Nanobody design against 5-dehydro-2-deoxygluconokinase

The target is 5-dehydro-2-deoxygluconokinase from Enterobacterales, possibly a single domain of it.

Target sequence: MMSTQNSLDVVTLGEAMAMFVAAQTGDLAEVESFTKRIAGAELNVAIGLARLGLNVGWVSRIGNDSFGRFTLQQLAKEGVNAQRVTVDGRYPTGFQLKSKNTDGTDPSVEYFRKGSAASHLSTADFDRDYFAGARTCT

Starting nanobody, numbered sequentially along the chain: EVQLVESGGGLVQPGGSLRLSCTASGMISSLNFMGWYRQAPGNQRELAATIDSSGTAYYADSVKGRFTISRDKNTVYLQMNSLKPEDTAVYYCHLLDMRRYTFGGQYWGQGTQVTVSS

All structures and binding outcomes here are computed predictions, not measurements.

Problem 1. The starting nanobody is the first reference, meaning the best design so far. How does the replacement M98F in its CDR3 fare? Solution. The modelled interface deteriorates sharply. Binder M98 lies against target helix residues I47 and G48, whereas the mutant has no reliable pose. A rigid ring may fit this loop less readily than flexible methionine.

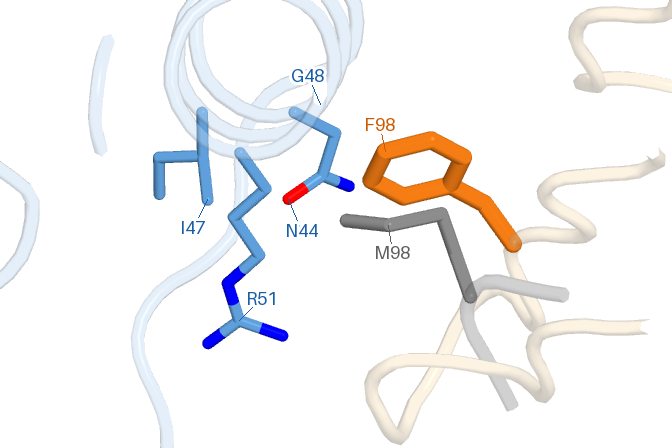
M98F near target N44, I47, G48 and R51, with the old side chain gray, the new one orange and target residues blue. Here and below, any dashes link polar atoms that lie close in one sampled model; the description keeps to bonds found in a majority of the models.

Problem 2. What does T50N in CDR2 do? Solution. It causes a large deterioration in the modelled interface. Binder T50 touches target L52, and no dependable pose emerges with asparagine. Threonine's methyl group probably suits that leucine better than a polar amide does.

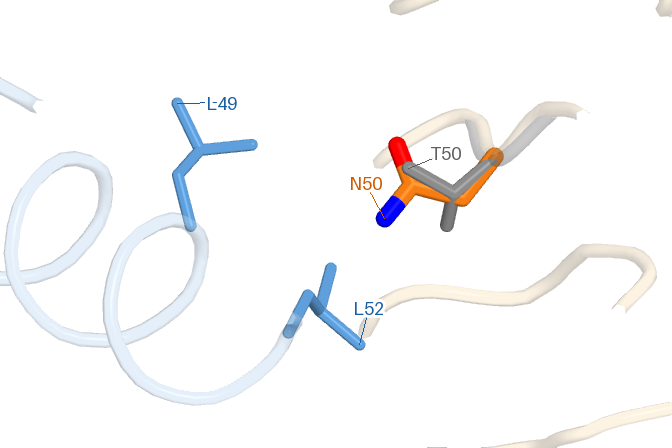
T50N overlaid on the reference pose, near target L49 and L52.

Problem 3. What follows from F33Y in CDR1? Solution. The modelled interface deteriorates greatly. Binder F33 rests on target V45, G48, L49 and L52, but the mutant cannot be placed with confidence. This nonpolar helix face likely offers the added hydroxyl neither room nor a hydrogen-bond partner.

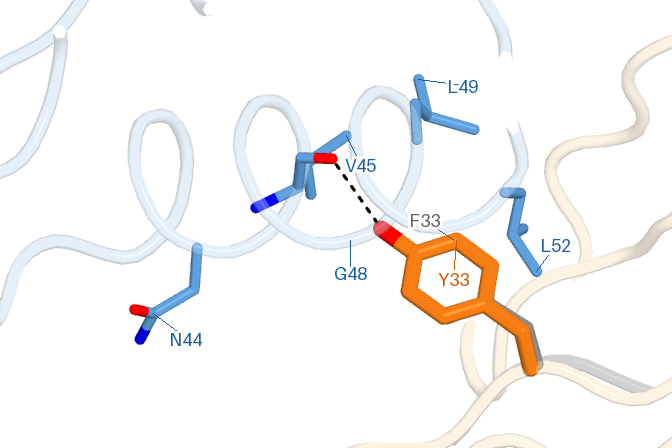
F33Y near target N44, V45, G48, L49 and L52.

Problem 4. How does M98S in CDR3 compare with the reference? Solution. Again the modelled interface deteriorates steeply. Methionine's packing on target I47 and G48 gives way to an uncertain pose. Serine is probably too short and polar to cover that surface.

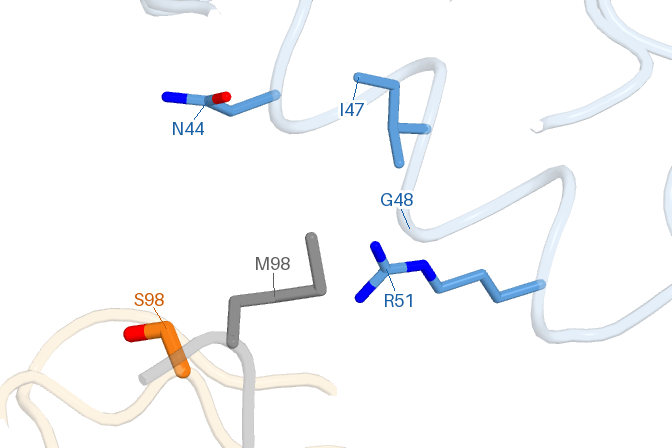
M98S overlaid on the reference pose, near target N44, I47, G48 and R51.

Problem 5. What is the effect of L96Q in CDR3? Solution. A large deterioration of the modelled interface follows. Binder L96 sits against target G48 and L52, while the mutant finds no convincing pose. Burying an amide against this nonpolar patch would plausibly cost it favorable contacts with water.

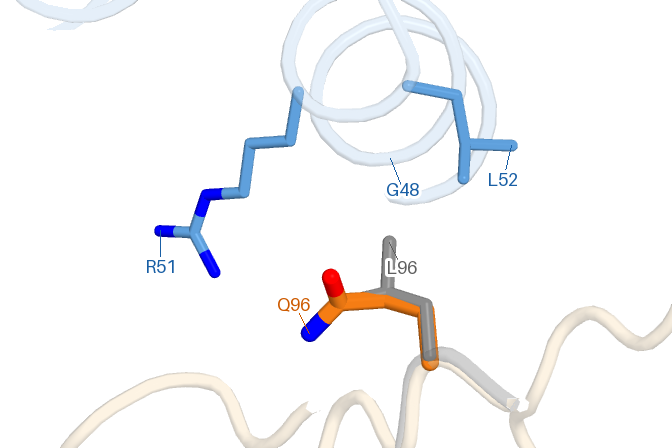
L96Q overlaid on the reference pose, near target G48, R51 and L52.

Problem 6. What happens with Y58R in CDR2? Solution. The modelled interface deteriorates heavily. Binder Y58 covers target V10 and L49, and with arginine the pose is unresolved. These hydrophobic residues seem better served by a ring than by a flexible, charged chain.

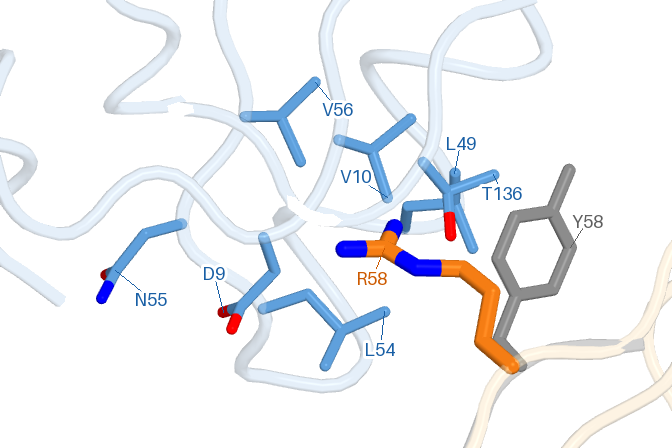
Y58R overlaid on the reference pose, near target D9, V10, L49, L54, N55, V56 and T136.

Problem 7. How does L31R in CDR1 turn out? Solution. Here the modelled interface deteriorates by a wide margin. Binder L31 leans on target N44, but the mutant yields no trustworthy pose. Although asparagine is polar, arginine's length and charge may be hard to accommodate beside it.

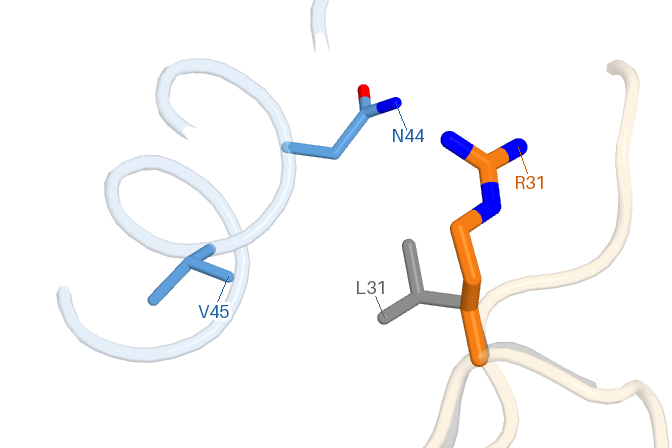
L31R near target N44 and V45.

Problem 8. What does L96R in CDR3 bring? Solution. It brings a severe deterioration in the modelled interface. Leucine's contacts with target G48 and L52 have no reliably placed counterpart in the mutant. Like glutamine, arginine probably mismatches the nonpolar patch, and nearby target R51 could also repel it.

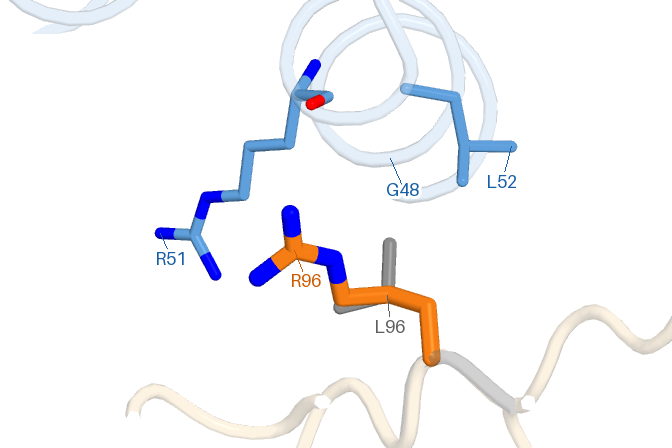
L96R overlaid on the reference pose, near target G48, R51 and L52.

Problem 9. How does R100T in CDR3 fare? Solution. The modelled interface improves, and this mutant becomes the reference. Binder R100 touches target V21 but brings its positive charge close to target R37. T100 instead forms a hydrogen bond with target K98, and binder M98 gains contact with target R51. Relief of charge repulsion and the new contacts may both contribute.

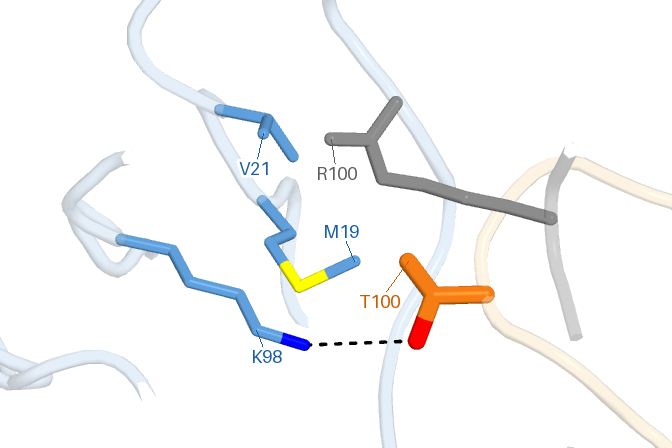
R100T near target M19, V21 and K98.

Problem 10. With T100 in place, what does M98Y in CDR3 do? Solution. The modelled interface deteriorates drastically. Methionine touches target I47, G48 and R51, whereas the tyrosine mutant has no credible pose. As with phenylalanine, the loop as it stands may struggle to seat a ring.

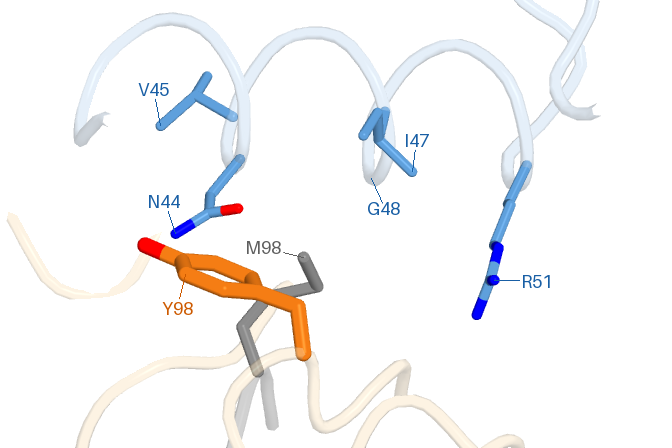
M98Y near target N44, V45, I47, G48 and R51.

Problem 11. What comes of T102E in CDR3? Solution. An improvement in the modelled interface makes this mutant the reference, carrying R100T/T102E. Binder T102 has no persistent target contact, and E102 only grazes target R37. Attraction between opposite charges is plausible, but so faint a contact leaves the explanation uncertain.

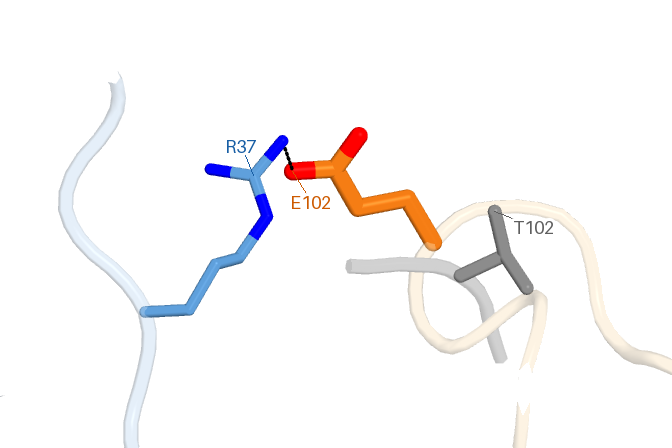
T102E near target R37, with the earlier binder overlaid on the new pose.

Problem 12. How does M98Y fare in the CDR3 that carries R100T/T102E? Solution. The modelled interface deteriorates greatly. Binder M98 contacts target I47 and G48 in this reference. Y98 lies against target N44 instead, and binder L31 loses its own contact with N44. The ring appears to leave methionine's patch uncovered while displacing a neighbor.

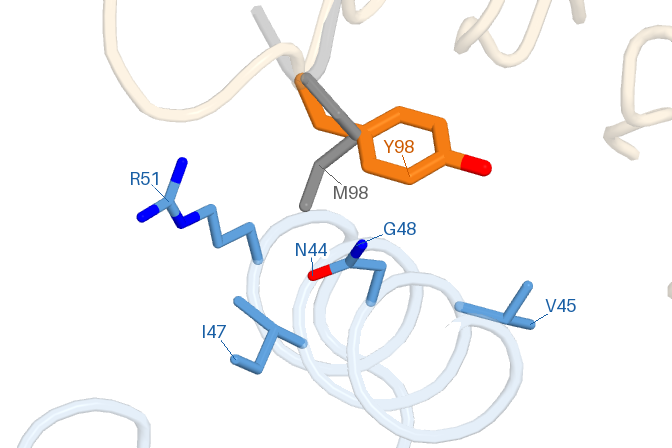
M98Y near target N44, V45, I47, G48 and R51.

Problem 13. What is the result of L96T in CDR3? Solution. There is a large deterioration in the modelled interface. Leucine spans target G48 and L52, but threonine gives no dependable pose. Being shorter and partly polar, it probably cannot fill the same space.

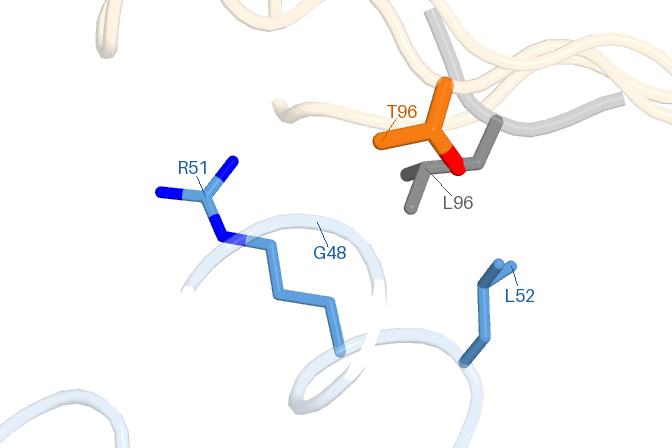
L96T near target G48, R51 and L52.

Problem 14. What does L96I in CDR3 do? Solution. The modelled interface deteriorates, though less than with the other replacements here. Binder I96 keeps the contact with target L52 but trades G48 for R51. Isoleucine is as large and as hydrophobic as leucine, so the position of the branch seems to matter too.

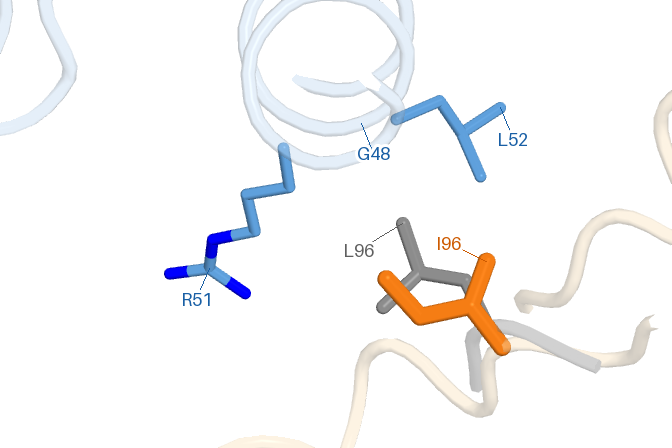
L96I near target G48, R51 and L52.

Problem 15. How does E102V in CDR3 compare? Solution. With this replacement the modelled interface deteriorates. Glutamate's light touch on target R37 disappears, and valine makes no lasting contact. Glutamate thus outperforms both threonine and valine, which fits a benefit from negative charge without proving it.

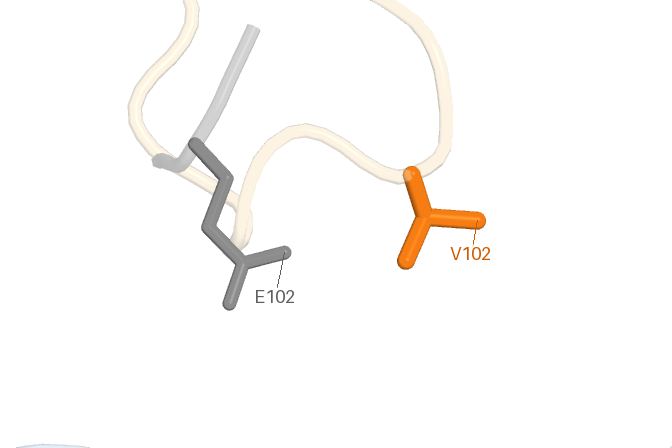
E102V, with the earlier binder overlaid on the new pose and no target residue near enough to draw.

Problem 16. What follows from D97Q/Y101Q in CDR3? Solution. Together they make the modelled interface deteriorate. Neither position holds a steady target contact before or after, yet binder framework residue Y37 loses its packing against target L52. An indirect change in loop shape is possible, and the effect cannot be assigned to either replacement alone.

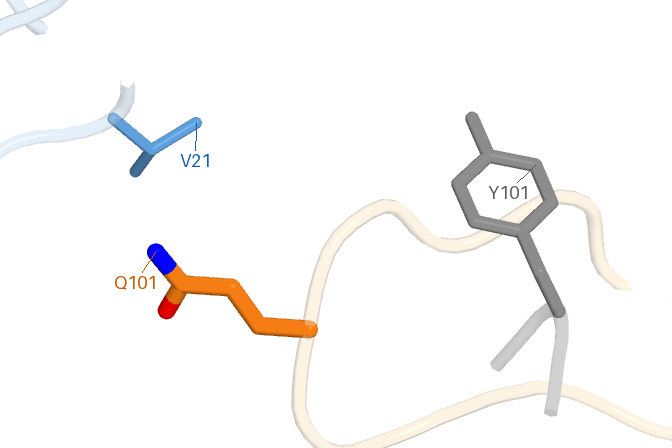
Y101Q near target V21, with the earlier binder overlaid on the new pose.

Problem 17. What is the effect of M98Y/G104S in CDR3? Solution. The modelled interface improves, and both replacements are kept. Binder Y98 again exchanges methionine's contacts with target I47 and G48 for N44. This time binder F103 gains contacts with target N44 and I47, and binder Y58 gains target L54. Position 104 has no steady target contact as either glycine or serine. Since mutant 12 differs only in lacking G104S, serine makes the difference when Y98 is present, perhaps by reshaping the backbone so that F103 covers the vacated surface. G104S is not tested alone.

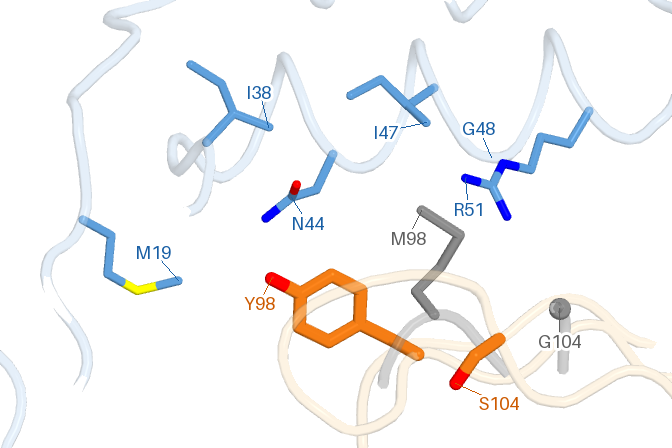
M98Y/G104S near target M19, I38, N44, I47, G48 and R51.

The best design overall carries M98Y/R100T/T102E/G104S. Its modelled interface is confidently predicted and greatly improved over the start.

Final sequence: EVQLVESGGGLVQPGGSLRLSCTASGMISSLNFMGWYRQAPGNQRELAATIDSSGTAYYADSVKGRFTISRDKNTVYLQMNSLKPEDTAVYYCHLLDYRTYEFSGQYWGQGTQVTVSS

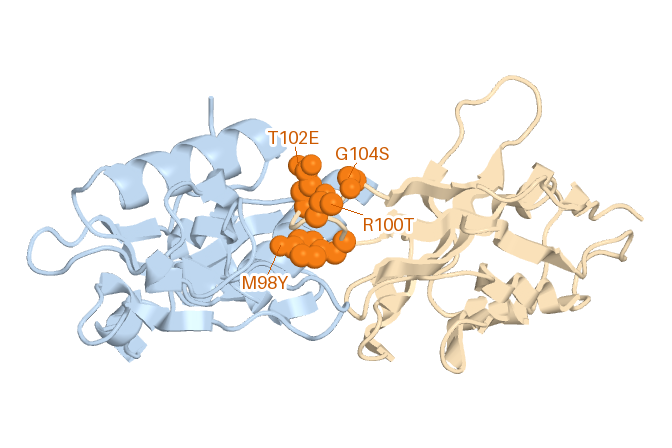
The whole final complex, with the target pale blue, the binder pale orange and side chains that differ from the start as orange spheres.

The predictions favor a binder that covers the target helix from N44 to L52 with closely fitted, mostly nonpolar side chains. Binder F33 lies across target V45, G48, L49 and L52, binder L96 meets G48 and L52, and binder T50 also touches L52. Binder L31 and Y98 meet target N44. Binder F103 covers target N44, I47, G48 and R51, and its backbone forms a hydrogen bond with R51.

Around this core, aromatic rings carry broad contacts: binder Y58 on target V10, L49, L54 and T136, and binder Y101 on target M19, V21, R37 and K98. In the binder's framework, Y37 donates a hydrogen bond to the backbone of target L52, L47 touches target L54, and D61 forms a salt bridge with target R135, although K64 puts a like charge nearby. The predictions also favor neutral threonine over arginine at binder position 100 and glutamate at 102, though neither keeps a steady contact in the final model.

The changes they disfavor are arginine at binder positions 31 and 58, tyrosine at 33, asparagine at 50, the pair D97Q/Y101Q, and every tested substitute for L96, even isoleucine. At binder position 98 they favor methionine over serine or a ring while G104 remains, and tyrosine only in partnership with S104.